# Reshaping a nanobody against a LuxR family regulator

The target, a LuxR family transcriptional regulator from Embleya (possibly a single domain of it): MDKLSLRTATKEQLASARSTSSGRSSVAMPGGSRRQLRQTLIALTAGNALDRHENPGEASLIVLTGHIRLSAGDDSVEGTSGDLLVVPEEPHTVEAVEDSAVILTVGTSGTTAGA

The starting nanobody: QVQLVESGGGLVQPGGSLRLSCAASGFTLSSYAMSWVRQAPGEGFEWVSSIFRSGSTDDGDSAKGRFTTSRDDAKNTLYLQMSNLQPEDTGVYYCATGARWAFIDFFDSWGQGTQVTVSS

The two are predicted to dock like this:
């Protein structure tokens, strides 16, 4: 069994994001790249965005702190601490209205077929 | 059971072209996001490009304007058409299931890679 403090990871990743010109930082949660369930903590400083992209699989965002806007086409939704946003299959962007930290959860397709 | 096999690498002169293939078995390639990733000698992995289930593509900085990713659903095969190759494009090219989301890589299964060497 593994444990990670989201409070500590958020503090560390926000500090890291603030120290870079890109205004972003991330750390993968325990479970590693060999699992279909992938979780990544992302810190994004105010005014920065993650560019338009499509999902590598089914995805959600949980807002740990701050304020983000998730947009796809003409639709958008905002989330603040404690909100879960379901990420659409369509191309989308994520913008930070404030310094924010989120958990991105991706269910990768997993190319290992089960018996 | 899932298998990805890259081919089409080789030696080419600067300015030349190559077409890489990635034959997939054990799954339907068009049901997943797929990517090309490369590794230059002594360096880490560099994401090259992705193709999504929709057929849309996303290219890394090294690929823009020079490389085109496509797939042939009937042959269950992913392609990378490379043009205007330069010595810095030298490396092992892998296909992988998954894609880059923003600056985060979500790659699952990888092939064995095919060597591309660009030198005069």
């Amino acid at each position: 069994m593994d444990k990670l403090s989201l409070r500590t990871a958020t503090k560390e990743q926000l500090a890291s994001a603030r120290s870079t010109s890109s205004g972003r930082s991330s750390v993968a949660m325990p479970g590693g790249s060999r699992r279909q369930l992938r979780q990544t903590l992302i810190a994004l400083t105010a005014g920065n965005a993650l560019d338009r992209h499509e999902n590598p699989g089914e995805a959600s965002l949980i807002v740990l702190t701050g304020h983000i806007r998730l947009s796809a086409g003409d639709d958008s939704v905002e989330g603040t601490s404690g909100d879960l946003l379901v990420v659409p299959e369509e191309p989308h962007t994520v913008e930070a209205v404030e310094d924010s930290a989120v958990i991105l959860t991706v269910g990768t397709s997993g190319t290992t077929a089960g018996a | 059971q899932v298998q990805l096999v890259e081919s089409g690498g080789g030696l080419v002169q600067p300015g030349g072209s190559l077409r890489l293939s990635c034959a997939a078995s054990g799954f339907t390639l068009s049901s997943y996001a797929m990517s090309w990733v490369r590794q230059a000698p002594g360096e880490g992995f560099e994401w090259v490009s992705s193709i999504f289930r929709s057929g849309s593509t996303d290219d890394g900085d090294s690929a823009k304007g020079r490389f085109t990713t496509s797939r042939d659903d009937a042959k269950n095969t992913l392609y990378l058409q490379m043009s205007n190759l330069q010595p810095e494009d030298t490396g092992v090219y892998y296909c992988a299931t998954g894609a880059r989301w923003a600056f985060i890589d979500f790659f699952d299964s990888w092939g064995q890679g095919t060597q591309v060497t660009v030198s005069s």

The site combined target strands, bearing hydrophobic Ile42, Leu50, Leu104 and Val106 as well as charged Arg38, with loops bearing Glu54, Pro56 and Glu89. The nanobody's third binding loop, CDR3, covered the hydrophobic surface, while CDR2 met the two glutamates. Residues are numbered sequentially along each chain, not by an antibody scheme.

All structures were computed, as was every verdict on whether binding rose, fell or held steady; nothing was measured. Each variant was compared with the best design so far, called the parent sequence.

## 1. Tyr32Met/Asp108Phe

With Tyr32Met/Asp108Phe, computed binding went up sharply. In CDR3, Asp108 had formed a salt bridge with target Arg38 and touched Thr108. Phenylalanine gave up the charge pair but lay against target Gln36, Arg38, Val106 and Thr108, so broader packing may have outweighed the loss. In CDR1, Met32 kept tyrosine's contact with target Ser109, and Ala33 newly reached target Pro56. Neither substitution was tested alone, and both entered the parent sequence.

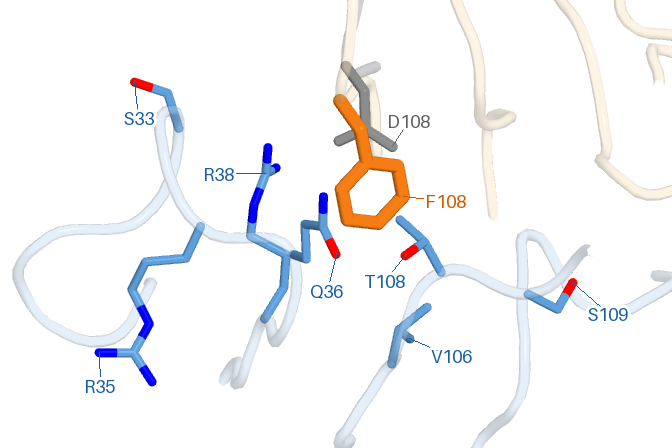
Asp108Phe, with the old side chain gray, the new one orange and target residues, including Gln36, Arg38, Val106 and Thr108, blue. Only one of the repeated predictions is pictured each time, with dashes for its possible hydrogen bonds; a bond that most other predictions lack is treated as absent in the text.

## 2. Phe52Asn/Asp58Ser/Arg100Asn/Ile104Lys

Phe52Asn/Asp58Ser/Arg100Asn/Ile104Lys ranked far lower and could not be placed reliably on the target. Binder Phe52 had rested on target Glu54 and Asn55, and binder Ile104 on target Ser26, Thr40 and Ile42; the other two positions had no stable contacts. Burying a charged lysine against those uncharged strand residues was a plausible cost.

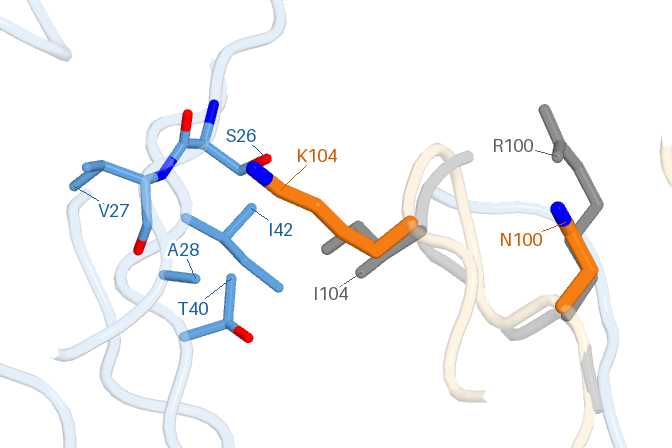
Ile104Lys and Arg100Asn, laid onto the parent's pose, with target Ser26, Thr40 and Ile42.

## 3. Ala102Gly/Ser109Gly

The modelled interface deteriorated with Ala102Gly/Ser109Gly. In CDR3, Ala102 had packed against target Leu50 and His53, with a backbone hydrogen bond to the latter, whereas glycine only grazed Leu50. Binder position 109 had no lasting contact either way. Glycine removes packing surface and loosens the backbone, and introducing it twice in one loop may have been too much.

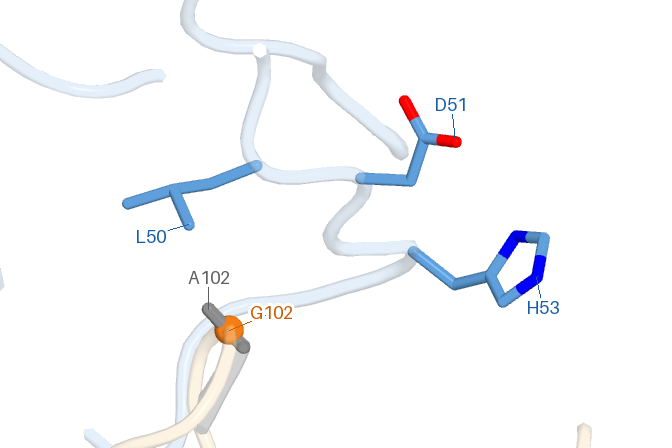
Ala102Gly beside target Leu50, Asp51 and His53.

## 4. Ser31Asp/Ser56Gly/Trp101Val/Phe108Leu

Ser31Asp/Ser56Gly/Trp101Val/Phe108Leu was expected to hurt badly, and no dependable complex emerged. CDR3's Trp101 had nestled among target Ile42, Leu50, Pro56, Val94 and Leu104 while hydrogen bonding to His92. Valine offers neither that reach nor a side-chain donor. This was a likely cause, although the variant also removed binder Ser56's hydrogen bond to target Glu54 and the binder's Phe108 ring.

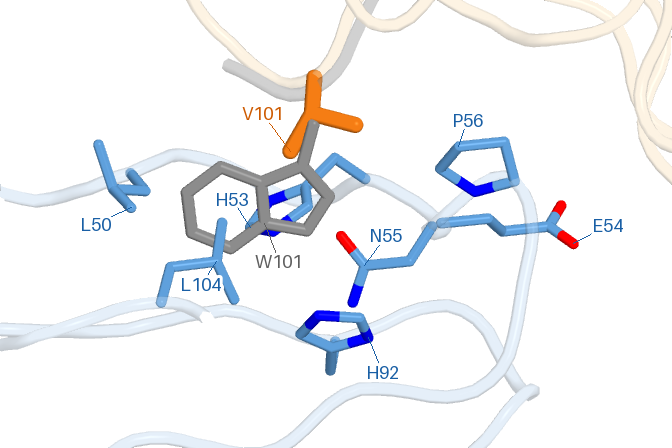
Trp101Val among target Leu50, His53, Pro56, His92 and Leu104.

## 5. Gly26His/Arg53Asn/Ala102Tyr/Phe103Lys

Computed binding went down steeply for Gly26His/Arg53Asn/Ala102Tyr/Phe103Lys, leaving its placement uncertain. CDR3's Phe103 had covered target Arg24, Ser25, Ser26, Ile42 and Leu50, a partly greasy, partly basic patch that probably suited lysine poorly. Asparagine could not keep binder Arg53's salt bridge with target Glu89, and tyrosine may have crowded the space alanine had occupied.

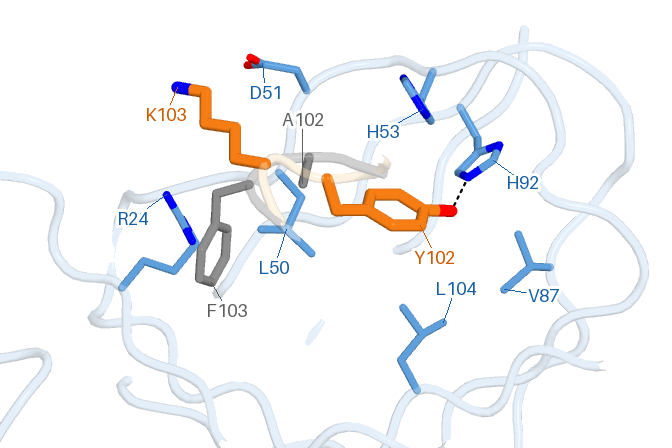
Ala102Tyr and Phe103Lys with target Arg24, Leu50, Asp51 and His53.

## 6. Phe106Ile/Ser109Gly

Phe106Ile/Ser109Gly ranked about level with the parent sequence and was not kept. In CDR3, Ile106 preserved phenylalanine's contacts with target Arg38, Pro56 and Val106 but missed Leu104. Binder Gly109 brushed target Ala113, and binder Phe108 gained a backbone hydrogen bond to target Arg38. An aromatic ring thus appeared dispensable at binder position 106.

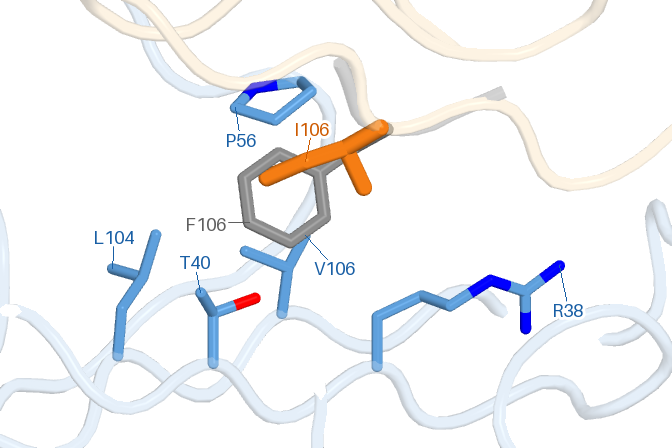
Phe106Ile near target Arg38, Pro56, Leu104 and Val106.

## 7. Ser56Lys/Ile104Ser

The pair Ser56Lys/Ile104Ser ranked much lower, with no trustworthy binding geometry. Binder Ser56 had hydrogen bonded to target Glu54, which lysine could in principle also engage. Suspicion therefore fell more on binder position 104, where a small polar serine replaced the hydrocarbon that had covered target Ser26, Thr40 and Ile42.

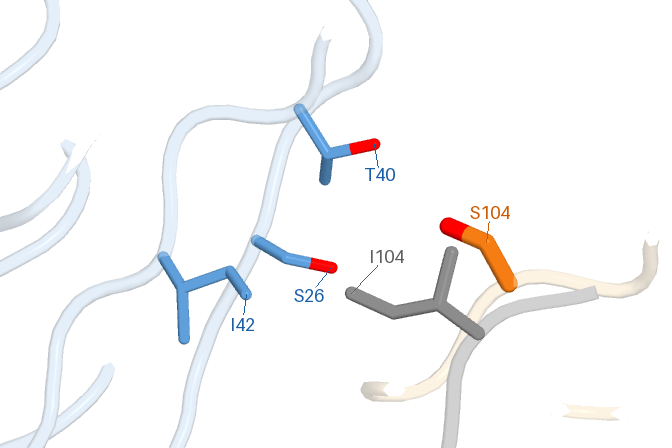
Ile104Ser facing target Ser26, Thr40 and Ile42.

## 8. Arg53Lys/Phe106Ile

With Arg53Lys/Phe106Ile, the modelled interface improved, and both substitutions joined the parent sequence. In CDR2, Lys53 retained the salt bridge to target Glu89 but lost arginine's hydrogen bond to target Ser109. Binder Ile106 again met target Arg38, Pro56 and Val106. Comparison with variant 6 hinted that lysine contributed, unless the glycine there had masked a benefit of isoleucine. The contacts themselves did not explain the gain.

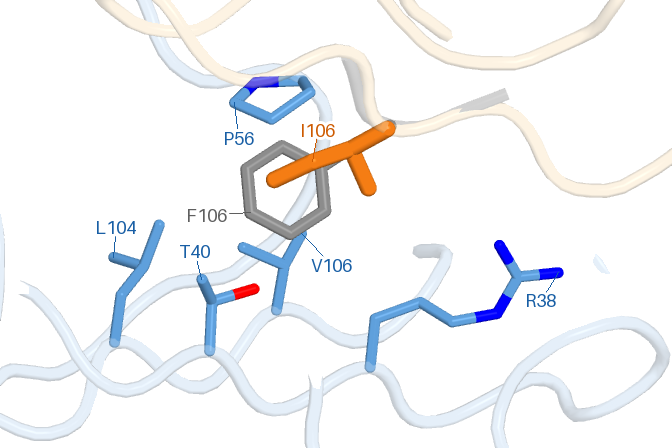
Phe106Ile with target Arg38, Thr40, Pro56, Leu104 and Val106.

## 9. Lys53Arg/Ala99Ser/Trp101Phe/Phe108His

Lys53Arg/Ala99Ser/Trp101Phe/Phe108His sent computed binding far down and left the complex unresolved. Although aromatic, phenylalanine is smaller than binder Trp101 and lacks the ring nitrogen for a hydrogen bond to target His92. Added polarity may also have mattered, since binder Ala99 had touched target Pro56 and binder Phe108 had reached target Val106.

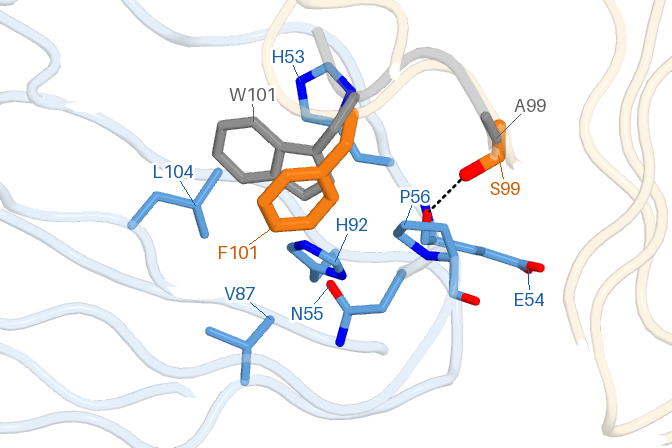
Trp101Phe and Ala99Ser near target His53, Pro56, His92 and Leu104.

## 10. Ser56Arg/Ala102Gly

Ser56Arg/Ala102Gly left computed binding essentially unchanged, so the parent sequence stayed. In CDR2, Arg56 replaced a hydrogen bond to target Glu54 with a salt bridge and packing. Binder Gly102 kept its backbone bond to target His53 but lost alanine's packing there and on Leu50, while binder Phe108 picked up target Gly107. Gains and losses may have cancelled.

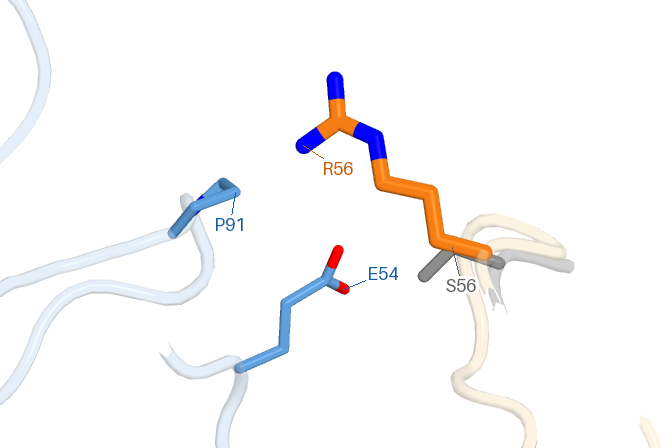
Ser56Arg beside target Glu54 and Pro91.

## 11. Met32Tyr/Lys53Arg/Ile106Leu/Phe108Asp

Met32Tyr/Lys53Arg/Ile106Leu/Phe108Asp ranked far below the parent sequence and found no convincing fit. It restored the starting nanobody apart from Leu106, so undoing the earlier gains probably accounted for much of the drop. Leucine also branches differently from isoleucine and may have sat less well against target Arg38, Pro56 and Val106.

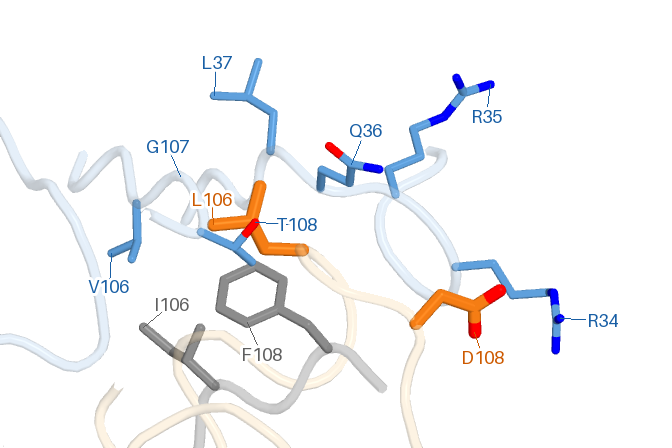
Phe108Asp and Ile106Leu, laid onto the parent's pose, with target Gln36, Val106 and Thr108.

## 12. Phe27Val/Ser31Gly/Ser56Arg/Phe103Leu

Together, Phe27Val/Ser31Gly/Ser56Arg/Phe103Leu were expected to hurt greatly, and the nanobody's position became uncertain. The two CDR1 residues had made little or no contact, and binder Arg56 had been tolerated in variant 10. That pointed toward binder Phe103, whose flat spread from target Arg24 to Leu50 leucine might not match. Losing Phe27 could also have disturbed CDR1's own shape.

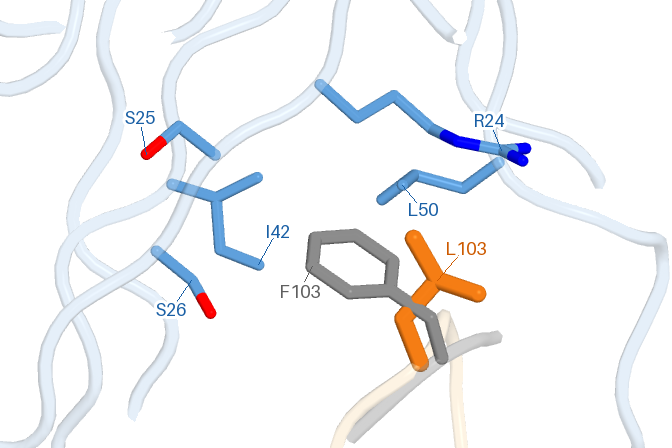
Phe103Leu against target Arg24, Ser25, Ser26, Ile42 and Leu50.

## 13. Ala99Val/Phe103Ala

The modelled interface deteriorated severely with Ala99Val/Phe103Ala, which yielded no credible pose. Alanine removed the binder ring that had lain across target Arg24, Ser25, Ser26, Ile42 and Leu50, while valine added bulk beside target Pro56. Either could have contributed, but the result agreed with variants 5 and 12 in suggesting that the ring mattered.

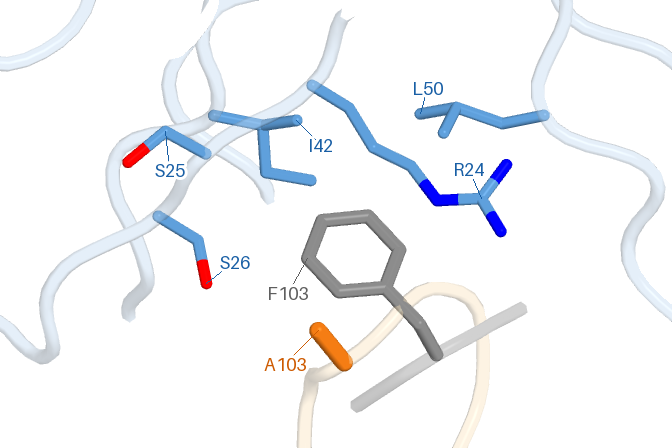
Phe103Ala opposite target Arg24, Ser25, Ser26, Ile42 and Leu50.

## 14. Ser31Asp/Phe52Leu/Gly98Ile/Phe108Asp

For Ser31Asp/Phe52Leu/Gly98Ile/Phe108Asp, computed binding went down heavily, with no reliable structure to inspect. Binder Gly98 had just skimmed target Pro56, where isoleucine may not have had room. The variant also surrendered the binder's Phe52 ring on target Glu54 and Asn55 and its Phe108 ring near target Val106, so no single cause stood out.

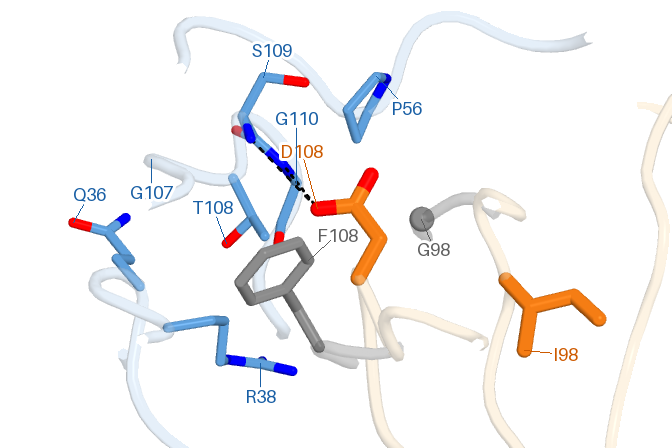
Phe108Asp and Gly98Ile with target Gln36, Arg38, Pro56 and Thr108.

## 15. Gly26Asp/Ser56Tyr/Phe107Trp/Phe108Tyr

Gly26Asp/Ser56Tyr/Phe107Trp/Phe108Tyr ranked far lower. Binder Trp107 preserved a backbone hydrogen bond to target Arg38, but the more polar Tyr108 next to it no longer reached target Val106. Binder Tyr56 lost the bond to target Glu54, and binder Asp26 lost glycine's faint contacts. Elsewhere, binder Lys53 parted from target Glu89, and binder Ile104 from target Ser26, suggesting a disturbance spread across the interface.

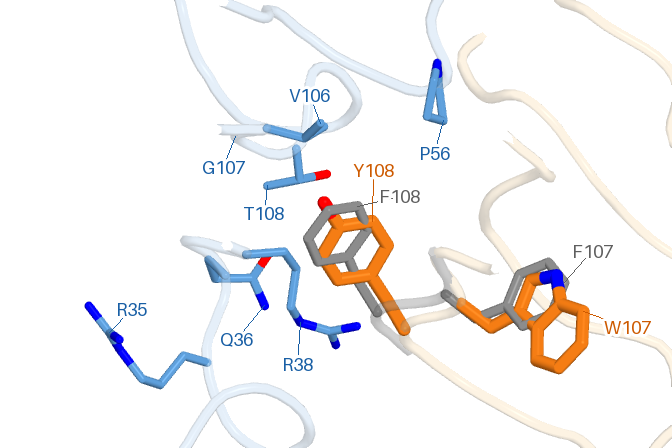
Phe108Tyr and Phe107Trp near target Gln36, Arg38, Val106 and Thr108.

## 16. Ser56Arg/Asp58Ser/Ala102Gly/Ile104Val

Ser56Arg/Asp58Ser/Ala102Gly/Ile104Val was expected to help, and all four substitutions were kept. Binder Arg56 formed a salt bridge with target Glu54 and leaned on Pro91. Binder Gly102 only grazed target Leu50 and His53, while binder Val104 held target Thr40 and Ile42 but released Ser26. Binder Trp101 newly reached target Leu61, perhaps because smaller neighbours let it settle differently.

Only Asp58Ser and Ile104Val distinguished this from variant 10. Binder position 58 had no stable contact before or after, though removing its negative charge may have eased CDR2's approach to the acidic target loops.

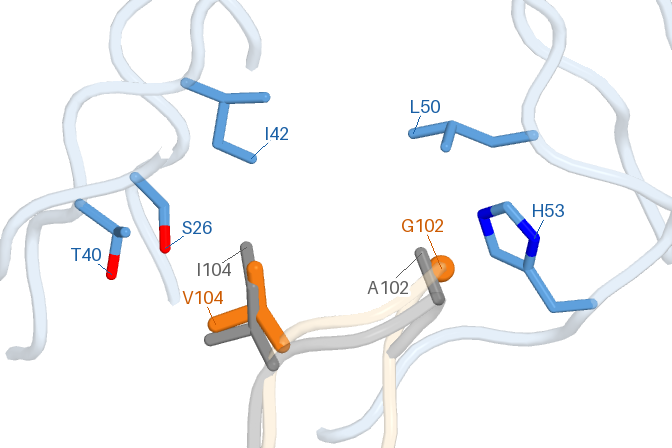
Ile104Val and Ala102Gly with target Ser26, Thr40, Ile42, Leu50 and His53.

## The resulting design and the target's preferences

Variant 16 was the best overall. It carried Tyr32Met/Arg53Lys/Ser56Arg/Asp58Ser/Ala102Gly/Ile104Val/Phe106Ile/Asp108Phe, ranked far higher than the starting nanobody and had a confidently predicted interface.

Its sequence: QVQLVESGGGLVQPGGSLRLSCAASGFTLSSMAMSWVRQAPGEGFEWVSSIFKSGRTSDGDSAKGRFTTSRDDAKNTLYLQMSNLQPEDTGVYYCATGARWGFVDIFFSWGQGTQVTVSS

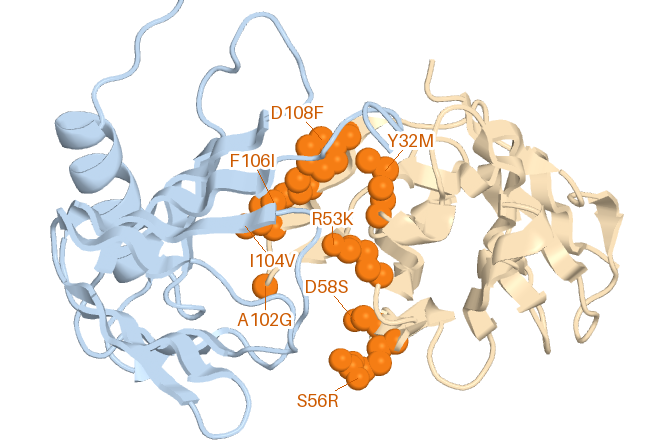
The final complex, with the target pale blue, the binder pale orange and side chains that differ from the start as orange spheres.

The predictions favored a hydrophobic CDR3 built on three aromatic residues: Trp101 reaching the target's hydrophobic strands and bonding to His92, Phe103 spanning target Arg24, Ile42 and Leu50, and Phe108 lying against target Arg38 and Val106. Between them, branched hydrophobic side chains suited binder positions 104 and 106, while the higher-ranking designs kept positions 99 and 102 small. In CDR2, the favored arrangement retained Phe52 and set positive Lys53 and Arg56 opposite target Glu89 and Glu54, respectively.

The predictions disfavored variants that shrank binder Trp101 or Phe103, made position 104 polar or charged, enlarged positions 98, 99 or 102, or replaced Phe108, even with tyrosine. Because substitutions always came in groups, these preferences remain inferences about what this target wants from each position.